Designing a minibinder against the FAD assembly factor SdhE

The target is SdhE, an FAD assembly factor from Dethiosulfatarculus sandiegensis.

Target sequence: MEKPLDKDETYRRRLIMAAHRRGFLEAELILGRFVDREIMNLSSEELADLERIMALEDLDLWEIICRRKKTPPDLNLELLEKIRGMLPAPPVSG

The starting minibinder, 87 residues long: MDDIVREFERFVESMLRSASGSPENYEELRDRLRENFIYYERKILRRAGGGNLSEEDRRELEALEDIYLYYIQYISYKIEEAREREQ

Computed backbone of the complex, before any changes:
Amino acid sequence: MEKPLDKDETYRRRLIMAAHRRGFLEAELILGRFVDREIMNLSSEELADLERIMALEDLDLWEIICRRKKTPPDLNLELLEKIRGMLPAPPVSG
Amino acid sequence: MDDIVREFERFVESMLRSASGSPENYEELRDRLRENFIYYERKILRRAGGGNLSEEDRRELEALEDIYLYYIQYISYKIEEAREREQ
Repeated sequence: MEKPLDKDETYRRRLIMAAHRRGFLEAELILGRFVDREIMNLSSEELADLERIMALEDLDLWEIICRRKKTPPDLNLELLEKIRGMLPAPPVSG
Repeated sequence: MDDIVREFERFVESMLRSASGSPENYEELRDRLRENFIYYERKILRRAGGGNLSEEDRRELEALEDIYLYYIQYISYKIEEAREREQ
């Protein structure tokens, strides 16, 4: 097992902090959950793609996640679907 | 075990049973859901004492978030449905 220099470590930490400090509750919860669970599984390319998604305004991002607004064509759709996967399944009363 | 989570869930269920079905009523319920989520979130965080969250506390927060995220989407859908019906 190697311990290479991991310049992505600082980048991951910055993205984690940004996800948890949003001004819109729903976006904060979903992005926070996504980074808490998946940030270590993302490649360098996926980290850059995540930052591009996170650069959206919070309400726009939430509306895009909820499929109420068109997804900009330059976003990584596979990554967006993973973020959408953080939404809970419908609770079946209890 | 999750008394706070169960209490929030019962609140949401009771609130939704009283819904009148108008877009304006669902908008009010959306605001109340958010306010109550924050109230219960603070209860968990205060019980944990700040600082580092235990794994159990984190799981309870995630359960609370699940209820909130589901019902905030549900209410948003009901708002849209009610508005479309009026057209």

The site centres on a target helix that presents the hydrophobic L25, L29 and I30 among the charged E26, R33 and R37. Beside it lie the target's W62, E63, C66 and R68, and a proline-rich loop running from L87 to V92. The binder meets this surface with R34 and F37 from its second helix and with a long face of its third helix, from E62 to E80. Every structure and every effect on binding described here is computed rather than measured.

Round 1. D66→E + I72→M, when placed in the starting design, shifts predicted binding unfavorably. The longer acid at binder position 66 keeps the salt bridge to target R33 but leaves target P88. Methionine retains the contact with target E26 and reaches W62, while binder R34 comes away from target L25. The lost packing may outweigh the gain, and the starting design remains the running best.

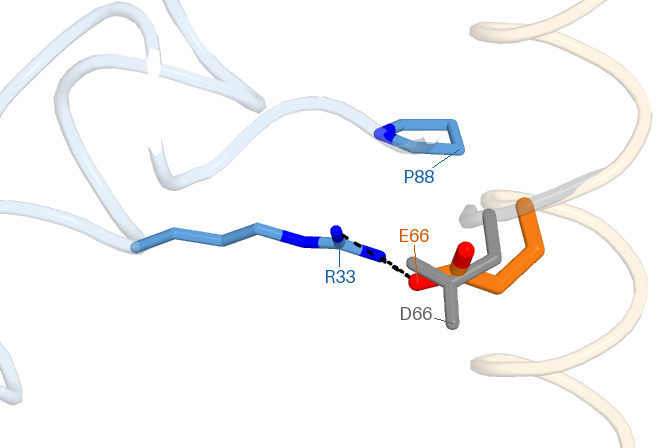
Binder D66→E beside target R33 and P88, with the old side chain gray, the new one orange and the target residues blue. Here and below, any dashes link polar atoms that lie close in one sampled model; a bond that most other predictions lack is treated as absent in the text.

Round 2. Due to E13→L + Y68→I, the modelled interaction is undermined. Binder position 13 has no lasting contact with the target in either form. Binder Y68 lies against target L25, E26 and L29 and hydrogen bonds to E26, whereas isoleucine only grazes L29. Binder L69 also loses target I30. Removal of the ring and its hydroxyl is the likelier cause.

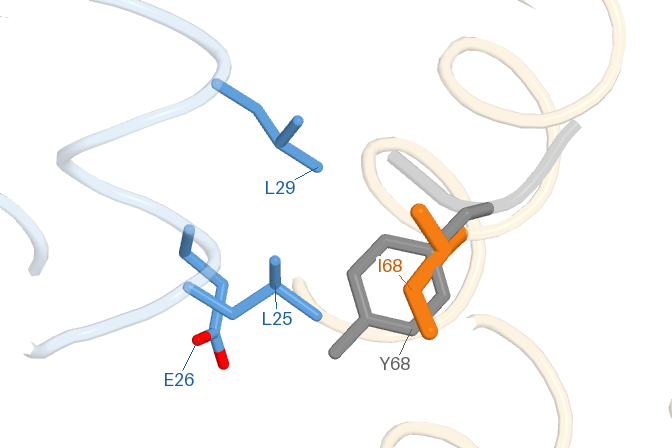
Binder Y68→I with target L25, E26 and L29.

Round 3. The mutant is Y77→D, and its predicted binding is enhanced. The tyrosine has no stable partner, but aspartate forms a salt bridge with target R68, and binder Q73 gains contact with target C66. A negative charge appears to suit this edge of the site, where the arginine can meet it. The replacement is carried forward.

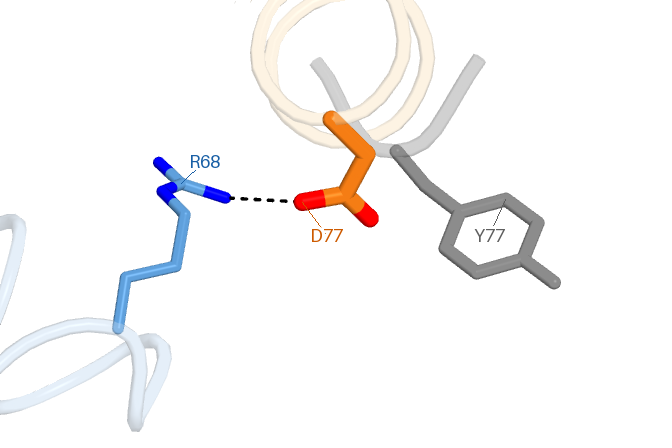
Binder Y77→D with target R68.

Round 4. E62→I + E80→R probably makes no difference to computed binding. Binder position 62 keeps its backbone hydrogen bond to target R33 but gives up the salt bridge to R37. At binder position 80, arginine removes a negative charge near target E63 and just brushes target R68. A loss and a gain may cancel, or both may be minor. The running best stands.

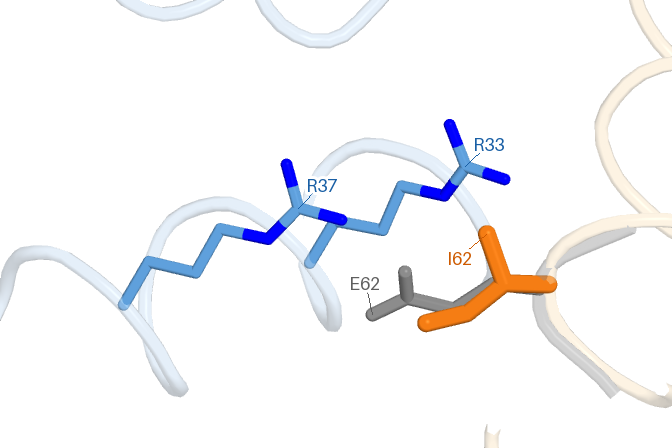
Binder E62→I with target R33 and R37.

Round 5. For the F37→I + Y68→S + E80→D variant, we expect binding to be much weaker than the running best's. Isoleucine holds target L25 but not L29, serine retains only a faint touch on L29, and binder L69 loses target E26. The new aspartate forms a salt bridge with target R68, which seems too little to repay the loss of both aromatic rings.

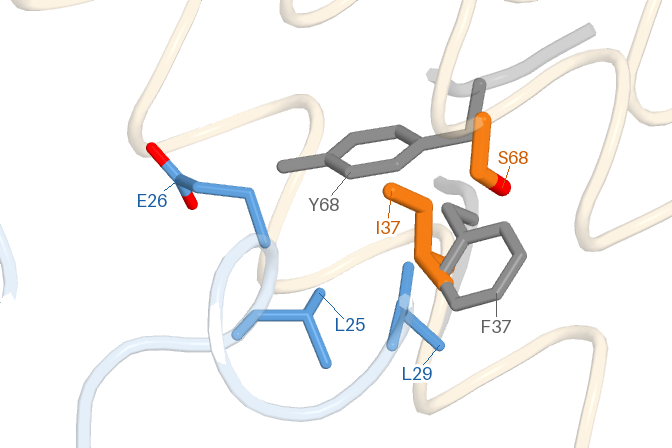
Binder Y68→S and F37→I with target L25, E26 and L29.

Round 6. What is modelled here is L69→N, and it appears to impair binding severely. The leucine sits in the middle of the site, among target E26, L29, I30, W62 and P88. With asparagine, no reliable bound arrangement emerges. The amide is similar in size but polar, and burying it among mostly nonpolar groups is probably costly.

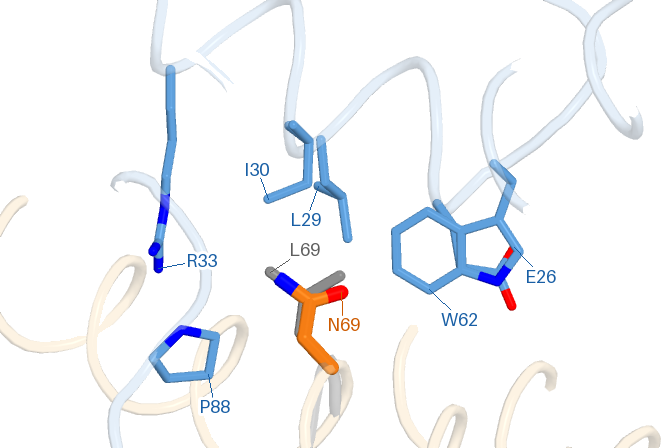
Binder L69→N, laid onto the earlier design's pose, with target E26, L29, I30, R33, W62 and P88.

Round 7. F37→L + Y68→N, when placed in the running best, shifts predicted binding sharply for the worse. Both original rings cover target L25 and L29, and the variant cannot be placed on the target with confidence. Smaller side chains plausibly leave these leucines poorly covered, though the share of each replacement is unknown.

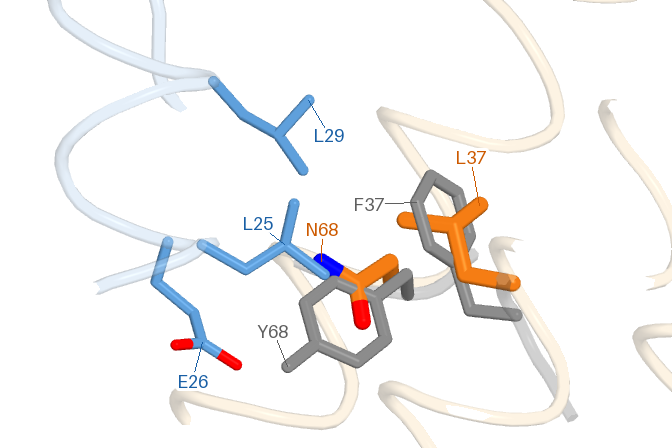
Binder Y68→N and F37→L with target L25, E26 and L29.

Round 8. With L69→V, the computed interaction is essentially undisturbed. Valine no longer reaches target E26 or L29 but still rests against I30, W62 and P88. Set beside the asparagine result, this suggests that the position tolerates a shorter side chain provided it stays nonpolar. The running best keeps leucine.

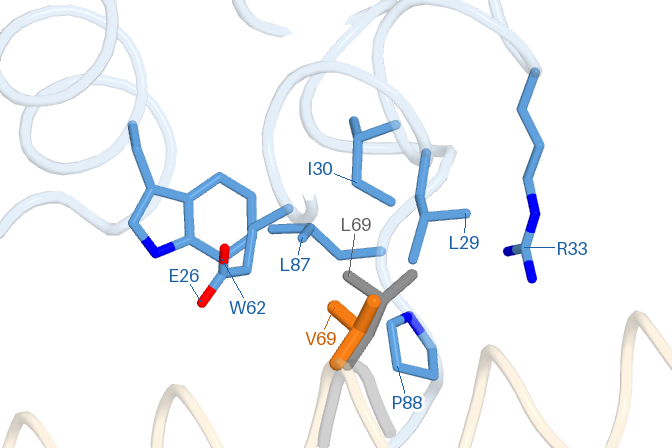
Binder L69→V with target residues including E26, L29, I30, W62 and P88.

Round 9. In the R34→K + S76→T mutant, predicted binding is enhanced. Lysine trades the arginine's salt bridge with target E26 for packing against L25. Threonine, larger than serine by a methyl group, turns a glancing touch on target R68 into a full contact. Either gain in packing could explain the result, and both replacements are carried forward.

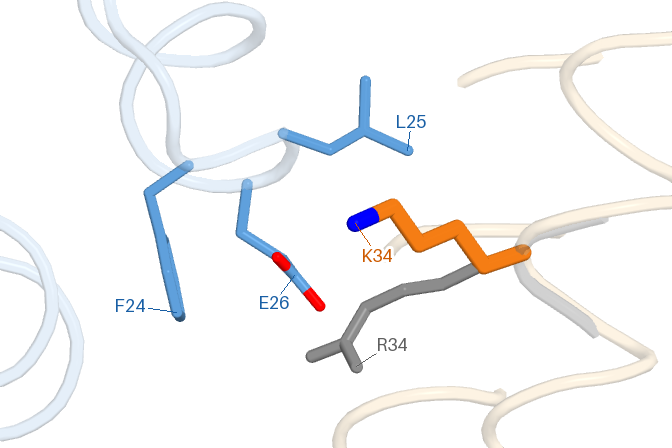
Binder R34→K with target F24, L25 and E26.

Round 10. F37→D probably impairs binding, and by a wide predicted margin. The phenyl ring that covers target L25 and L29 gives way to a short, charged group, and the complex becomes uncertain. A carboxylate is a poor partner for leucines and may also be repelled by target E26. Made alone, this replacement shows that binder position 37 matters in its own right.

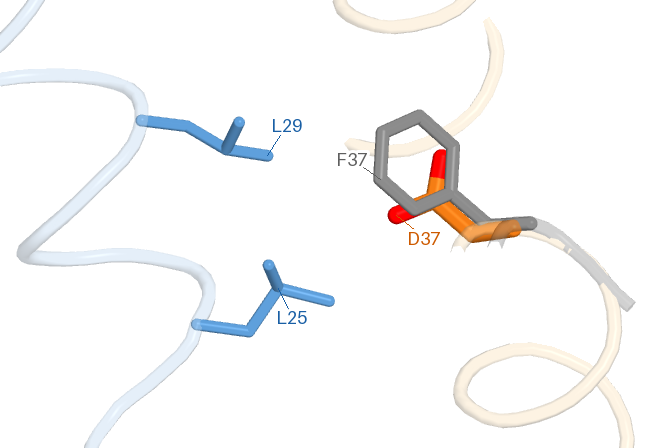
Binder F37→D, laid onto the earlier design's pose, with target L25 and L29.

Round 11. For the F37→M + L69→F variant, we expect far weaker binding than the running best's. Methionine keeps target L25 but loses L29, as isoleucine does in round 5. The new phenylalanine leaves target E26 and reaches R33 and L87, while binder K34 gains a salt bridge to target E26. These contacts alone do not explain so large a drop, though the bulky ring may crowd the site.

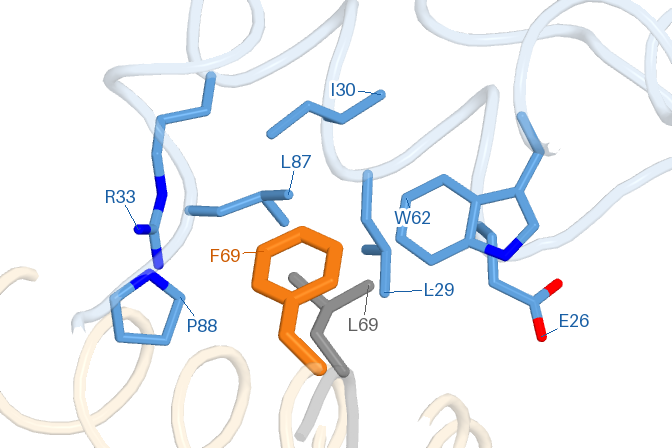
Binder L69→F with target E26, L29, I30, R33, W62, L87 and P88.

Round 12. The modelled change is S14→A + Q73→I, and it appears to leave binding unaffected. Binder position 14 makes no persistent target contact before or after. Isoleucine lies against target W62 and C66 as glutamine does, and adds a backbone hydrogen bond to target R68. The glutamine's amide therefore seems dispensable, but neither replacement is kept.

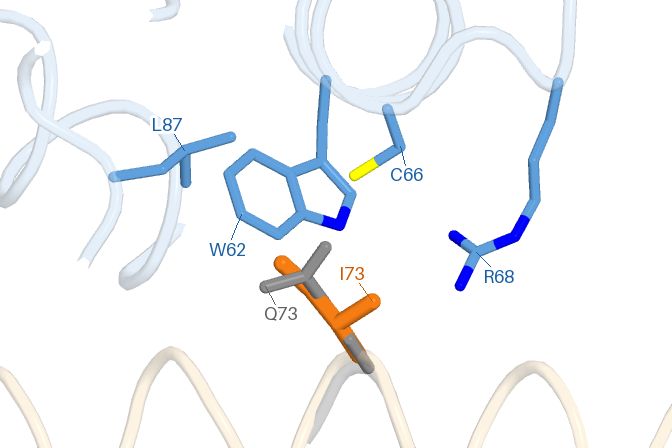
Binder Q73→I with target W62, C66, R68 and L87.

Round 13. Due to F37→A + L69→V, the predicted interaction is badly undermined, and the binder has no well-defined position on the target. Valine alone is tolerated in round 8, so suspicion falls on alanine, whose methyl group is unlikely to span target L25 and L29. Shrinking both side chains together may compound the loss around L29.

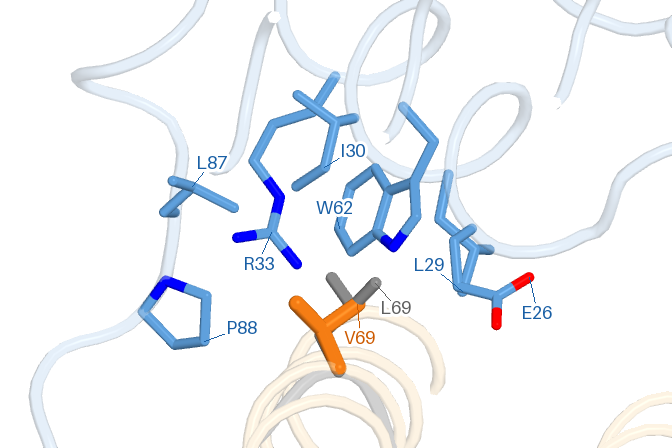
Binder L69→V with target residues including L29, I30, W62 and P88.

Round 14. The mutant is L69→K, and its computed binding is greatly diminished. No trustworthy complex is predicted. In the leucine's place, lysine would bring a charge among target L29, I30, W62 and P88, close to the positive R33. As with asparagine, burial of a polar group is the probable penalty.

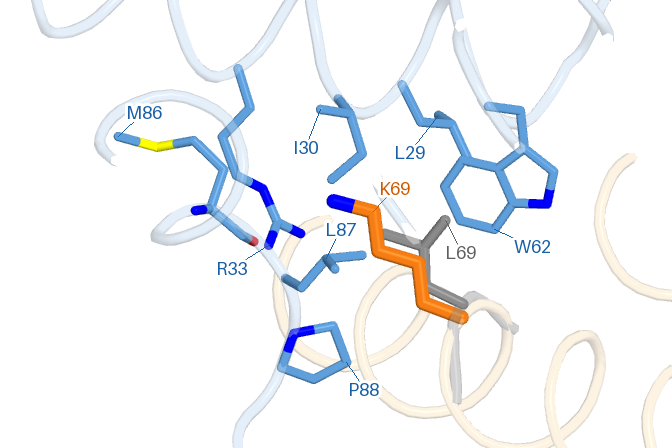
Binder L69→K, laid onto the earlier design's pose, with target residues including L29, I30, R33, W62 and P88.

Round 15. D66→E + E80→K probably impairs modelled binding heavily. Glutamate again keeps the bridge to target R33 and loses P88. Lysine removes the like charge near target E63 but finds no regular partner, and binder L69 slips off target W62. The parallel with round 1 suggests that the shorter acid fits better, although neither round isolates it.

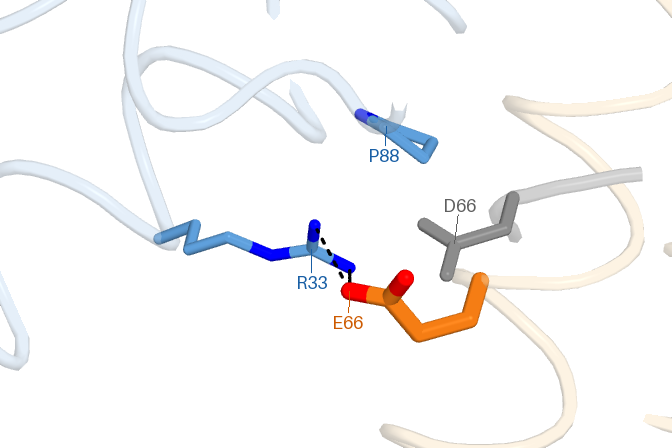
Binder D66→E with target R33 and P88.

Round 16. For the D66→A + Y68→H variant, expected binding is much weaker than the running best's. Alanine cannot form the salt bridge to target R33, and histidine offers a smaller, more polar ring to target L25, E26 and L29. The predicted arrangement is too uncertain to show new contacts, and either replacement could be responsible.

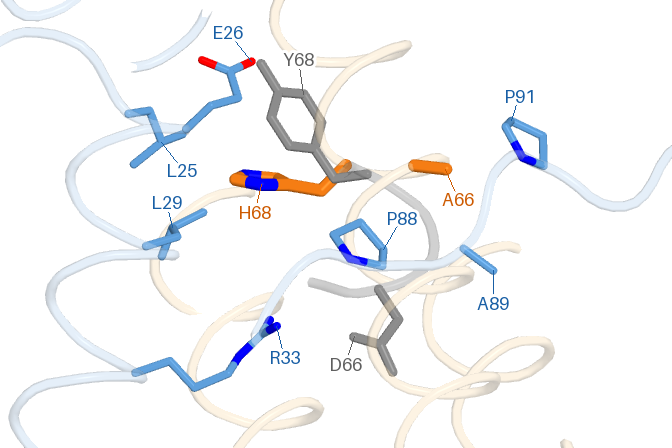
Binder Y68→H and D66→A with target residues including L25, E26, L29, R33 and P88.

Round 17. What is modelled in this case is E62→D + Y70→W + I72→V, and it appears to enhance binding. Aspartate keeps the salt bridge to target R37 and regains the backbone hydrogen bond to R33. Tryptophan, like tyrosine, rests on target P90 and P91, and valine keeps the contact with target E26. The broader indole may cover the prolines better, but the credit cannot be divided. All three replacements are kept.

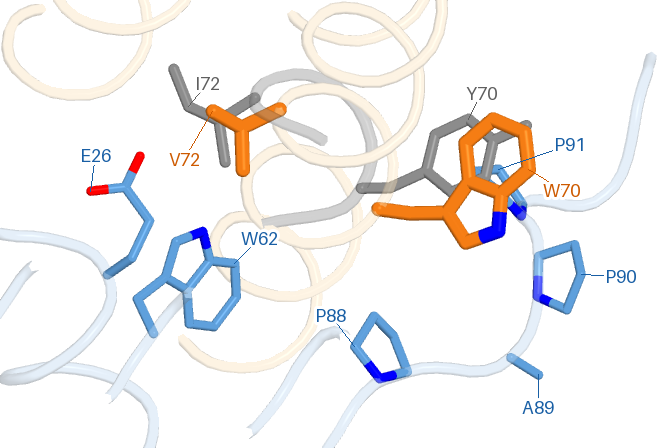
Binder Y70→W and I72→V with target E26, W62, P88, A89, P90 and P91.

The overall best design is that of round 17, which carries R34→K + E62→D + Y70→W + I72→V + S76→T + Y77→D. Its interface is predicted with confidence, and its computed binding is far better than the starting design's.

Final sequence: MDDIVREFERFVESMLRSASGSPENYEELRDRLKENFIYYERKILRRAGGGNLSEEDRRELDALEDIYLWYVQYITDKIEEAREREQ

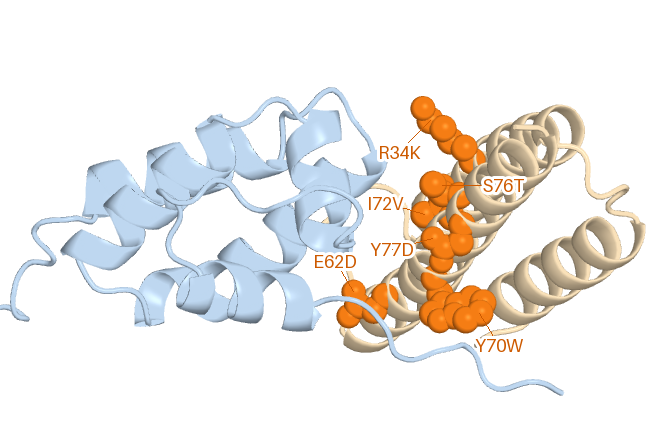
The whole final complex, with the target pale blue, the binder pale orange and the side chains that differ from the start as orange spheres.

The predictions favor a hydrophobic centre built from binder F37, Y68 and L69. The aromatic rings cover target L25 and L29, and the tyrosine also hydrogen bonds to target E26. Binder position 69 suits an aliphatic side chain, leucine or valine, against target W62 and P88.

Around this centre, the predictions favor acids facing the target's arginines: binder D62 for R37, binder E65 and D66 for R33, and binder D77 for R68, the only gain traced to a single replacement. Binder K34 on target L25, binder T76 on target R68, binder V72 on target E26 and binder W70 on target P90 and P91 are supported only as parts of combinations.

The clearest things to avoid are a polar or charged side chain at binder position 69 and an acid at 37. Every variant that replaces binder F37, D66 or Y68 is also predicted to bind less well, though mostly in company with other changes, so these residues are best preserved while the edges of the interface are refined.